Designing a minibinder against cytidine deaminase

The target is cytidine deaminase, an enzyme that converts cytidine to uridine. The site combines a helix near its N-terminus with neighbouring strands and loops, and a 63-residue minibinder faces it with three strands.

Target sequence: MEDLLLMAREASRRAYAPYSGIRVGAAVLTEKGAFPGANVENASYGLTVCAERVAVFKAIYAGAREIRAVAVYSDDVFPLPCGACLQVISEFGSPETTILVAGRGLSRTFTLRELLPHPFPGEGPDQEAQEEQGDGVDGGREEEG

Starting binder: NLYLSEEERDRYLAYFKRYAEENGYTYLGFSEKEDEEDGYVYAVGFFKDENGELVSKRVRIEQ

The predicted pose of the binder on its target:
Amino acid sequence: MEDLLLMAREASRRAYAPYSGIRVGAAVLTEKGAFPGANVENASYGLTVCAERVAVFKAIYAGAREIRAVAVYSDDVFPLPCGACLQVISEFGSPETTILVAGRGLSRTFTLRELLPHPFPGEGPDQEAQEEQGDGVDGGREEEG
Amino acid sequence: NLYLSEEERDRYLAYFKRYAEENGYTYLGFSEKEDEEDGYVYAVGFFKDENGELVSKRVRIEQ
């Protein structure tokens, strides 16, 4: 198992998920190293924080500013990041940021562009590097993890 | 916890950058990690290969 994905798996064991029972772990790799996170549910469902956001917030608090890769793991589901988590990742990542997702015996590698091709725009350097190609065929790459 | 001094971190950084060059990888970073199964601490280098796949390399930290 890839080491960032292994960190995400270990983090998933620390999830607080009494309402859904769905435990997700994440590990974000930055210029300052890797930071784990796990989901924290709330009885008020709108206050739940996903694993990816927990990991990003810890990294940012530690002084990191650049997300270079993300791993997301769950034993319970295939934990594709939601749009909110992808938007948060995009604030500090780039379209080429690797997102490795595994769960329920499946493993897939994506780029951030493939999962969130049109994030809410910011002024980060990675959001300036687009070309008008017409046929951006970055179709889903499927990796046997 | 950090197990490496700044000087030691510089040596591991240099090692992982050289490793990336030798293998045609893009260096992404490294982290210190204690392995739950063997109890040793590792410097773990992270890379992207030419196909965009995430790969890693462990180096045991000598105490």
């Amino acid at each position: 198992m890839e080491d960032l994905l292994l960190m995400a798996r270990e983090a998933s064991r620390r999830a607080y998920a009494p309402y859904s029972g769905i435990r997700v772990g994440a590990a974000v790799l930055t210029e300052k190293g890797a930071f784990p996170g796990a989901n924290v549910e709330n009885a008020s469902y709108g206050l739940t924080v996903c694993a990816e956001r927990v990991a990003v917030f810890k990294a940012i608090y530690a002084g990191a500013r650049e997300i270079r890769a993300v791993a997301v793991y769950s034993d319970d589901v295939f934990p594709l990041p939601c749009g909110a988590c992808l938007q948060v990742i995009s604030e500090f990542g780039s379209p080429e940021t690797t997102i490795l997702v595994a769960g329920r015996g499946l493993s897939r590698t994506f780029t951030l562009r493939e999962l969130l091709p049109h994030p809410f725009p910011g002024e980060g350097p990675d959001q300036e590097a687009q070309e008008e190609q017409g046929d951006g065929v970055d179709g889903g790459r499927e990796e046997e993890g | 916890n950090l197990y490496l001094s700044e000087e030691e971190r510089d040596r591991y950084l240099a090692y992982f950058k050289r490793y990336a060059e030798e293998n045609g990888y893009t260096y992404l970073g490294f982290s210190e990690k204690e392995d739950e199964e063997d109890g040793y601490v590792y410097a773990v280098g992270f890379f992207k290969d030419e196909n965009g796949e995430l790969v890693s390399k462990r180096v045991r930290i000598e105490q």

Every structure and binding change here comes from a model's prediction, and none is measured. Each round swaps binder residues in the current lead, the best design so far, which at first is the starting binder.

1. Binder Phe30 grazes target Gly33, Val44 rests on target Asp3, and Phe46 packs against target Asp3, Leu4 and Leu29. Do tyrosine in place of Phe30, isoleucine in place of Val44 and glutamine in place of Phe46 weaken or strengthen binding? Prediction: they weaken it greatly. The model cannot place the variant confidently. A polar amide probably suits the two leucines poorly, though three simultaneous swaps leave the cause open.

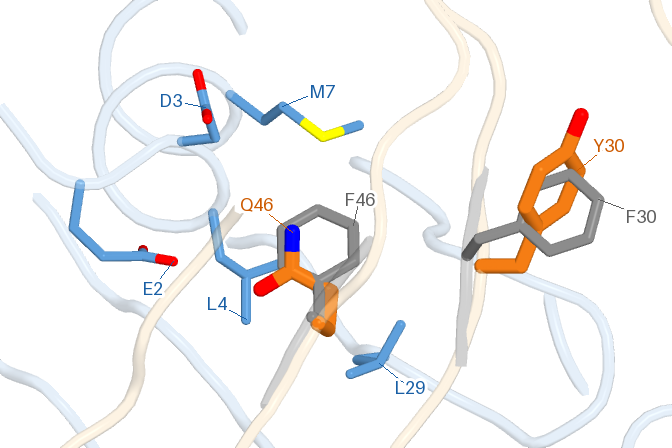
Glutamine in place of Phe46 and tyrosine in place of Phe30, overlaid on the earlier pose near target Asp3, Leu4 and Leu29, with old side chains gray, new ones orange and target residues blue. These views use one predicted model apiece and draw its polar contacts as dashes; only those that persist from model to model count as bonds in the text.

2. Binder Leu28 packs on target Leu29 and forms a backbone hydrogen bond with Arg68. Ser31 lies against target Gly33 and Ala34, bonding to the latter's backbone, while Glu36 sits near the like-charged target Glu10. What is the expected effect of aspartate in place of Leu28, glutamate in place of Ser31 and phenylalanine in place of Glu36? Prediction: sharply diminished binding. No reliable pose emerges. Putting charges into two packed positions may cost more than relieving the repulsion gains.

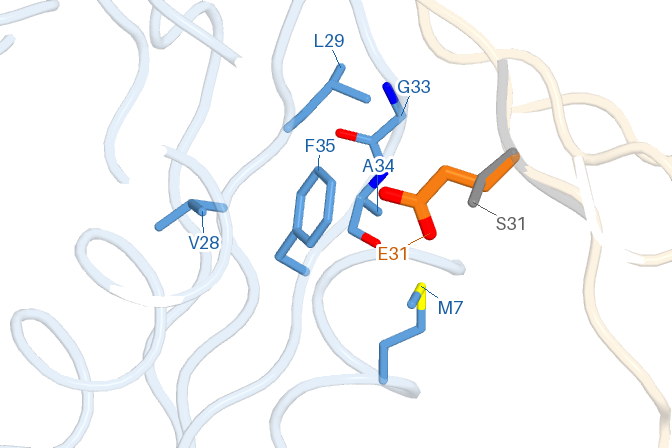
Glutamate in place of Ser31, overlaid on the earlier pose near target Gly33 and Ala34.

3. Can tyrosine in place of Glu36, near target Glu10, and valine in place of Phe46, on the target's leucines, be regarded as beneficial? Prediction: no, they are highly detrimental. The binder's position becomes uncertain. Valine is hydrophobic but may be too short to cover what the ring covers.

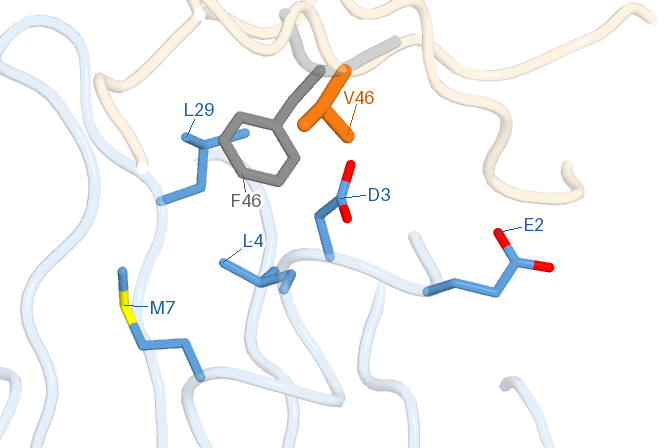
Valine in place of Phe46, with target Asp3, Leu4 and Leu29.

4. Binder Leu54 packs against target Glu2, Leu4 and Ala69, and Ser56 touches and hydrogen-bonds to target Asp3. Do tyrosine in place of Leu54 and threonine in place of Ser56 hurt binding? Prediction: yes, badly. There is no dependable pose. Both swaps add bulk, suggesting that the third strand has little room to spare.

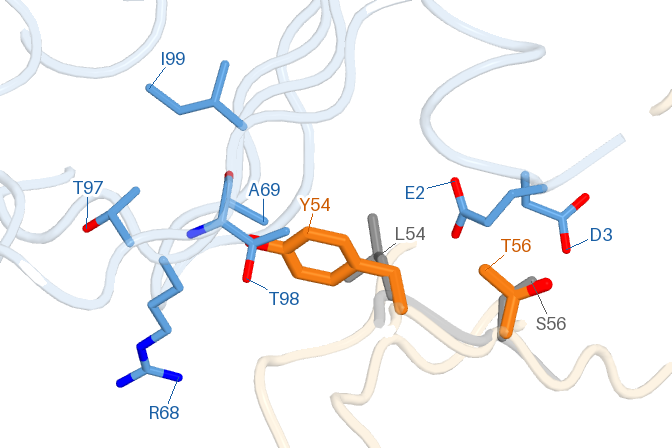
Tyrosine in place of Leu54 and threonine in place of Ser56, overlaid on the earlier pose near target Asp3 and Ala69.

5. Binder Lys48 hydrogen-bonds to target Thr98 and the backbone of Glu96, while Glu7 and Glu50 make no lasting contact. With alanine in place of Glu7, arginine in place of Lys48 and lysine in place of Glu50, is binding increased, decreased or unchanged? Prediction: about unchanged, so the lead stays. The pose shifts, and Arg48 keeps target Thr98 but trades the Glu96 backbone for that of Arg68. Positions 7 and 50 remain out of contact. Binder Phe46 gains target Met7 as Glu53 loses target Thr109, so gains and losses may cancel.

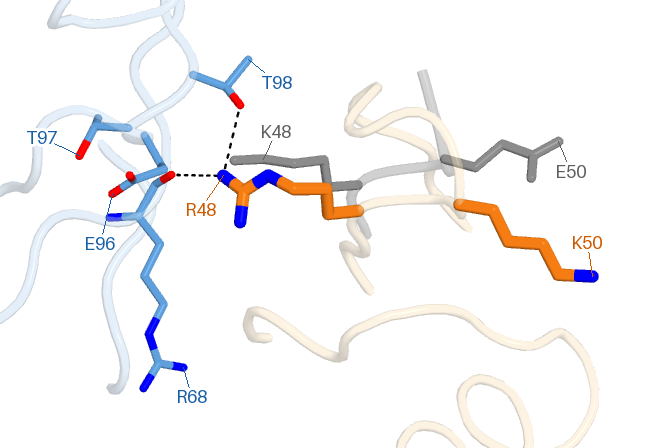
Arginine in place of Lys48 and lysine in place of Glu50, with target Arg68, Glu96 and Thr98.

6. Binder Lys33 packs on target Met7 and forms a salt bridge with Glu10. Glu53 touches and hydrogen-bonds to target Thr109, as Ser56 does to target Asp3. Do glutamine in place of Lys33, glutamine in place of Glu53 and aspartate in place of Ser56 weaken or strengthen binding? Prediction: they weaken it severely. The complex is left unresolved. One suspect is Asp56, which would set a negative charge against target Asp3.

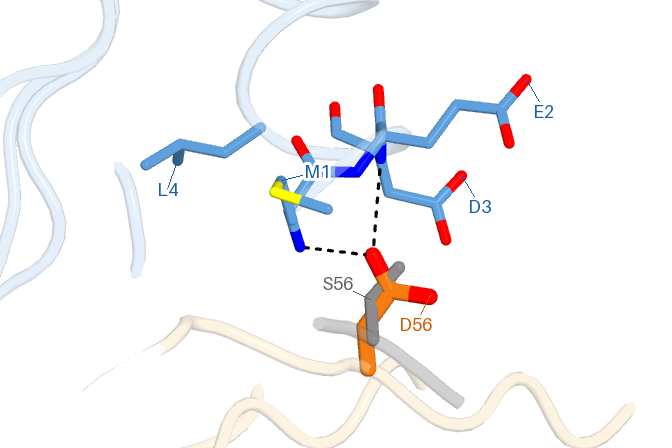
Aspartate in place of Ser56, with target Glu2 and Asp3.

7. What should we expect from histidine in place of Glu53, the partner of target Thr109, and asparagine in place of Leu54, which meets target Leu4 and Ala69? Prediction: much weaker binding. No convincing arrangement appears. Polar asparagine is plausibly a poor substitute on that nonpolar patch.

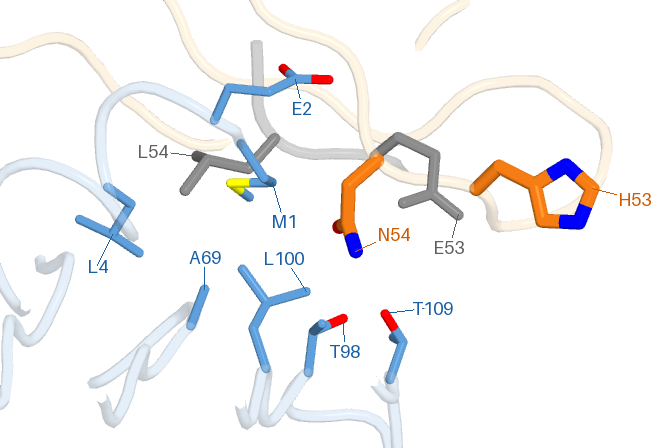
Asparagine in place of Leu54 and histidine in place of Glu53, with target Leu4, Ala69 and Thr109.

8. Binder Arg58 lies against target Asp3 in a salt bridge, and Phe46 covers target Leu4 and Leu29. Are methionine in place of Phe46 and phenylalanine in place of Arg58 beneficial? Prediction: no, they are very damaging. The model settles on no trustworthy pose. Flexible methionine may not reproduce the ring's fit, and phenylalanine cannot pair with a charge.

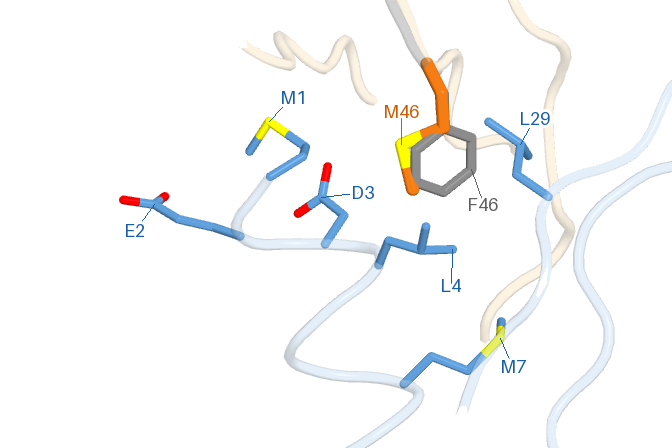
Methionine in place of Phe46, with target Leu4, Met7 and Leu29.

9. Do isoleucine in place of Leu54, on target Leu4 and Ala69, and arginine in place of Ser56, on target Asp3, hurt binding? Prediction: yes, heavily. The placement is again unreliable. Arginine complements aspartate in charge but may not fit a serine's space, and isoleucine branches differently from leucine.

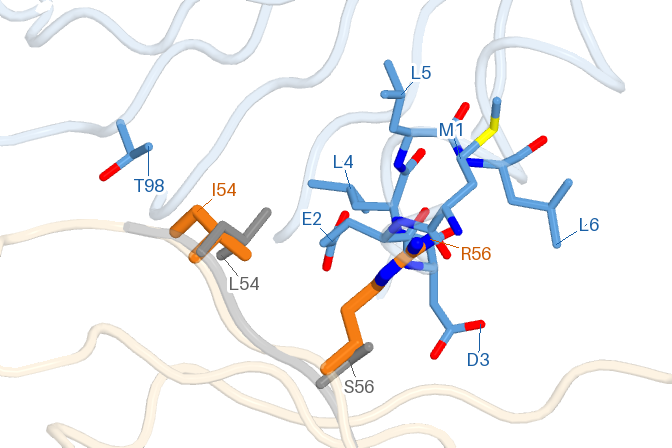
Arginine in place of Ser56 and isoleucine in place of Leu54, overlaid on the earlier pose near target Asp3 and Leu4.

10. Binder Ser31 bonds to the backbone of target Ala34, and Leu54 packs on target Leu4 and Ala69. How would you classify binding with threonine in place of Ser31 and lysine in place of Leu54? Prediction: greatly decreased. No pose is credible. Lysine would bring charge to a nonpolar patch, and threonine's extra methyl may crowd the target's backbone.

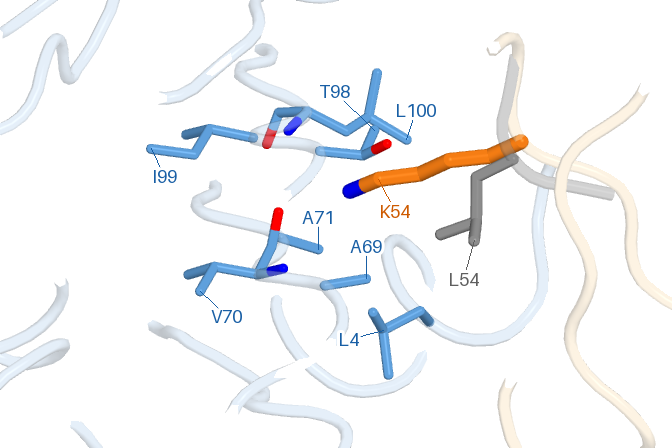
Lysine in place of Leu54, overlaid on the earlier pose near target Leu4, Ala69 and Leu100.

11. Binder Phe30 brushes target Gly33, Lys33 meets target Met7 and Glu10, and Lys48 bonds to target Glu96 and Thr98. Do tyrosine in place of Phe30, asparagine in place of Lys33 and histidine in place of Lys48 weaken or strengthen binding? Prediction: neither; it holds steady, and the lead stays. Tyr30 only skims the target, Asn33 keeps target Met7 without the salt bridge, and His48 keeps only target Thr98. Binder Ser56 gains a hydrogen bond to target Glu2, Ser31 loses its own to Ala34, and binder Asp35 nears the like-charged Glu10. The salt bridge at position 33 thus looks dispensable.

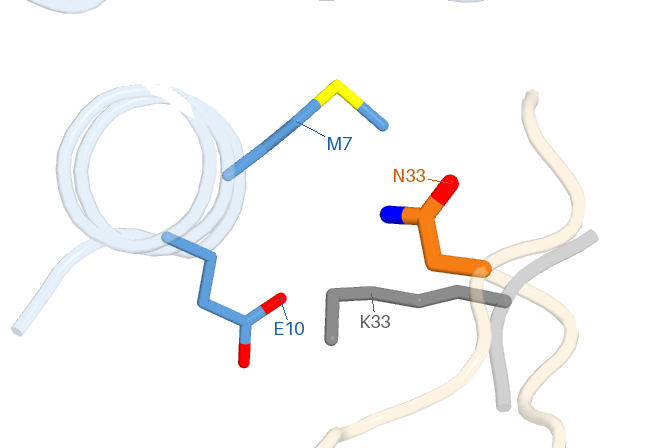
Asparagine in place of Lys33, with target Met7 and Glu10.

12. Binder Glu53 contacts target Thr109, while Ser56 and Arg58 both hold target Asp3. What is the expected effect of tyrosine in place of Glu53, glutamate in place of Ser56 and serine in place of Arg58? Prediction: a steep loss of binding. The model finds no firm pose. Target Asp3 would lose a positive partner and gain a negative neighbour, a likely penalty.

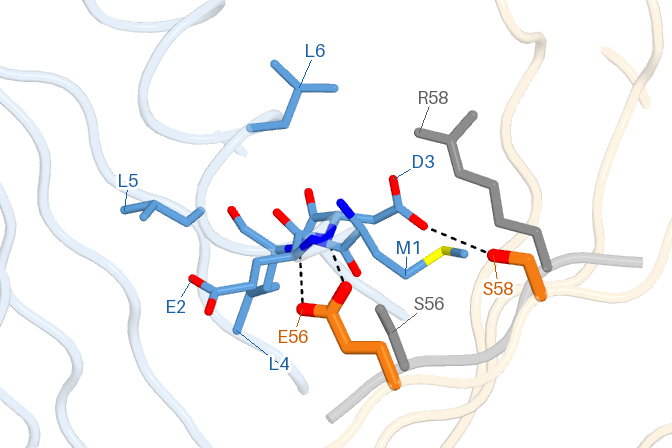
Glutamate in place of Ser56 and serine in place of Arg58, with target Glu2 and Asp3.

13. Can glycine in place of Lys33, which touches target Met7 and Glu10, and glutamine in place of Arg58, the salt-bridge partner of target Asp3, be considered helpful? Prediction: no, they are detrimental. Gly33 of the binder makes no stable contact, and Gln58 still packs on target Asp3 but with just a hydrogen bond. Lost Met7 packing, the lost charge pair with Asp3 or glycine's tendency to loosen strands could each contribute.

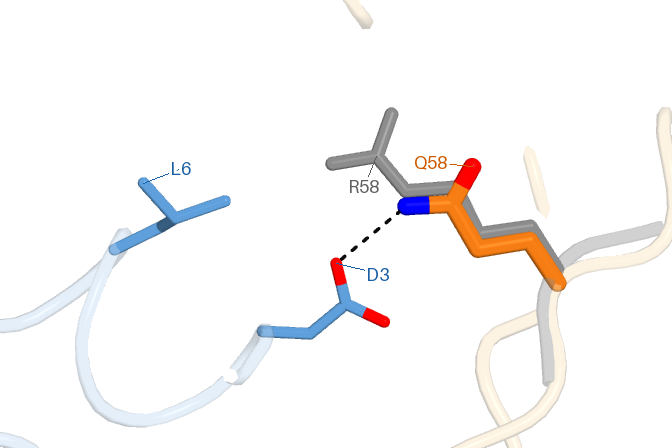
Glutamine in place of Arg58, with target Asp3 and Leu6.

14. Binder Gly29 hardly reaches target Arg68, and Lys33 contacts target Met7 and Glu10. Do alanine in place of Gly29 and methionine in place of Lys33 hurt binding? Prediction: no, they help, and this variant becomes the current lead. Ala29 packs on target Leu29 and Met33 on target Met7, which binder Phe46 now also reaches. The Glu10 salt bridge goes, as do binder Glu53's contacts with target Thr109. Added nonpolar packing seems to outweigh these losses, although neither swap is tested alone.

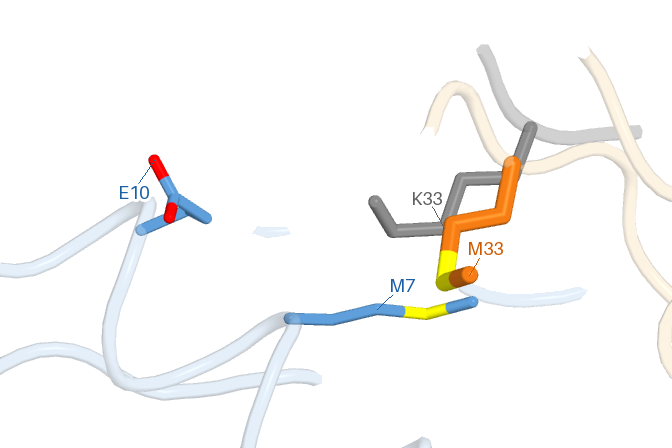
Methionine in place of Lys33, with target Met7 and Glu10.

15. Binder Ser31 sits on target Gly33 and Ala34, and Met33 on target Met7. With valine in place of Ser31 and valine in place of Met33, does binding rise, fall or hold? Prediction: it falls a long way. In a shifted pose, Val31 keeps only target Gly33, losing the Ala34 hydrogen bond, and Val33 merely grazes target Met7 and Glu142. Binder Glu53 regains target Thr109, while Leu54 loses packing on target Leu100. Valine apparently supplies neither serine's hydroxyl nor methionine's reach.

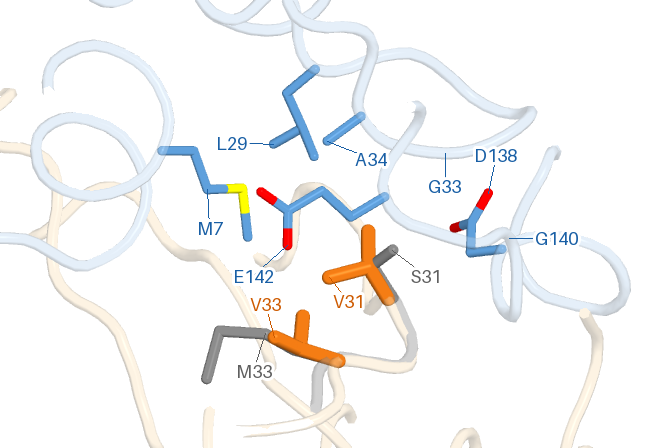
Valines in place of Ser31 and Met33, with the earlier binder overlaid on the new pose near target Met7, Gly33 and Ala34.

16. Do phenylalanine in place of Met33, on target Met7, and arginine in place of Ser56, on target Asp3, weaken or strengthen binding? Prediction: they weaken it drastically. The pose cannot be trusted. Arg56 also appears in round 9, which makes its bulk a suspect, but the rigid ring may share the blame.

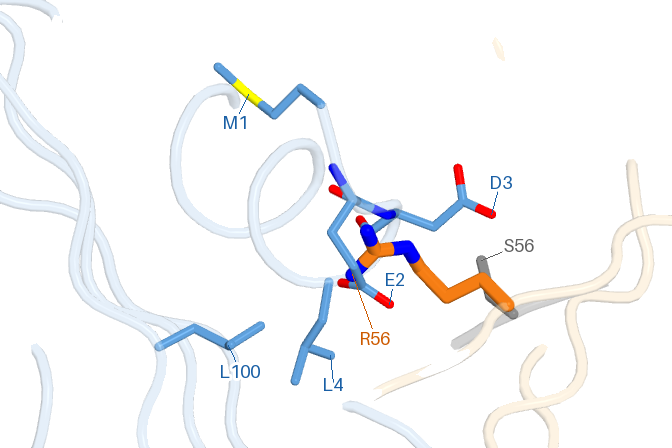
Arginine in place of Ser56, overlaid on the earlier pose near target Asp3 and Leu4.

17. Binder Leu2 and Glu32 have no persistent target contact, and Lys48 bonds to target Thr98 and the Glu96 backbone. What should follow from glutamate in place of Leu2, proline in place of Glu32 and arginine in place of Lys48? Prediction: enhanced binding, making this the current lead. Binder Glu2 stays clear of the target, Pro32 brushes target Met7, and Leu28 gains packing on target Arg68. Arg48 keeps both of lysine's partners and adds the Arg68 backbone. Its forked tip may bridge these sites, but it brings no net gain in round 5, so the accompanying swaps may matter.

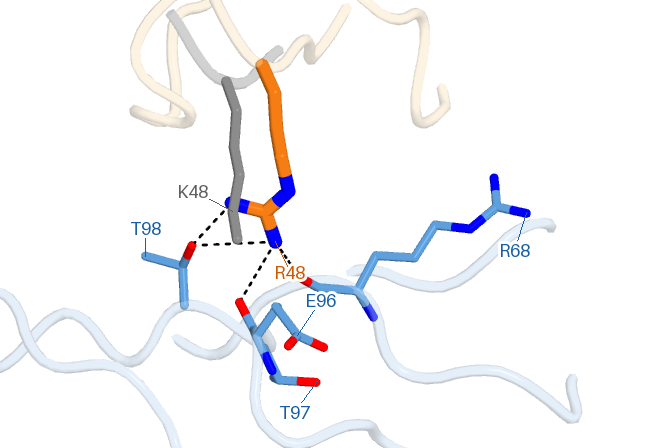
Arginine in place of Lys48, with target Arg68, Glu96 and Thr98.

18. Binder Leu28 packs on target Leu29 and Arg68, Phe30 grazes target Gly33, and Phe46 spans target Asp3, Leu4, Met7 and Leu29. Are valine in place of Leu28, arginine in place of Phe30 and asparagine in place of Phe46 beneficial? Prediction: no, they are strongly detrimental. No confident placement remains. Shrinking both side chains probably strips away much of the hydrophobic contact.

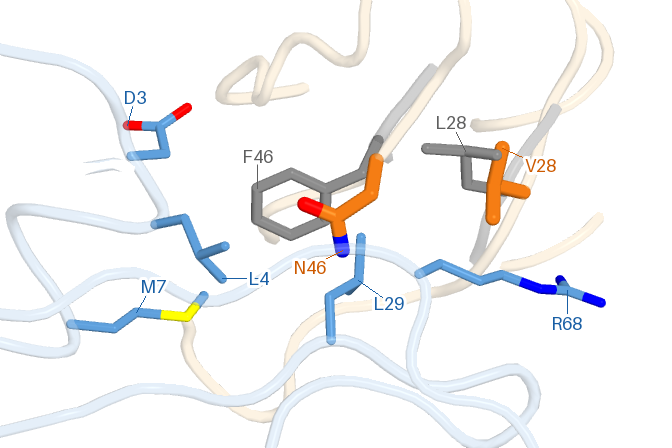
Asparagine in place of Phe46 and valine in place of Leu28, overlaid on the earlier pose near target Leu4, Leu29 and Arg68.

The best design comes from round 17 and carries Glu2, Ala29, Pro32, Met33 and Arg48. It is predicted to bind far better than the starting binder, with a confidently modelled interface.

Final binder: NEYLSEEERDRYLAYFKRYAEENGYTYLAFSPMEDEEDGYVYAVGFFRDENGELVSKRVRIEQ

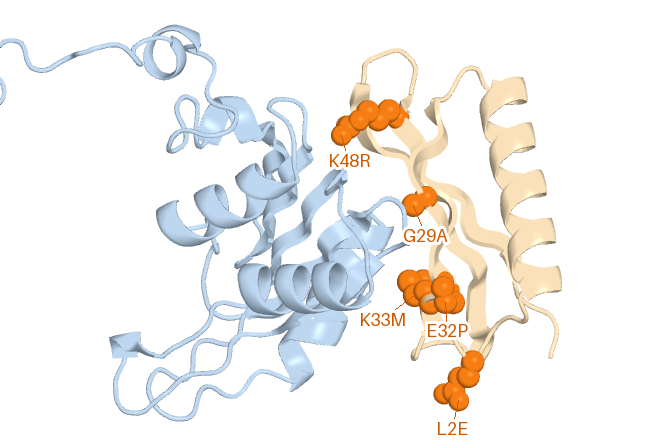
The final complex, with the target pale blue, the binder pale orange and side chains that differ from the start as orange spheres.

The predictions favor nonpolar cover for target Leu4, Met7, Leu29 and Ala69, supplied by binder Leu28, Ala29, Met33, Val44, Phe46 and Leu54. Around it they favor small hydroxyl side chains, Ser31 against target Ala34 and Ser56 against target Asp3. They also favor Arg58 paired with Asp3, and a hydrogen-bond donor at position 48, with arginine reaching target Arg68, Glu96 and Thr98. The Glu10 salt bridge and Thr109 contacts appear expendable.

The predictions disfavor replacing binder Phe46 or Leu54, even with other hydrophobic residues, enlarging either serine, putting acids beside target Asp3, and losing contact with target Met7 at position 33. Because every round combines swaps, each of these preferences is an inference.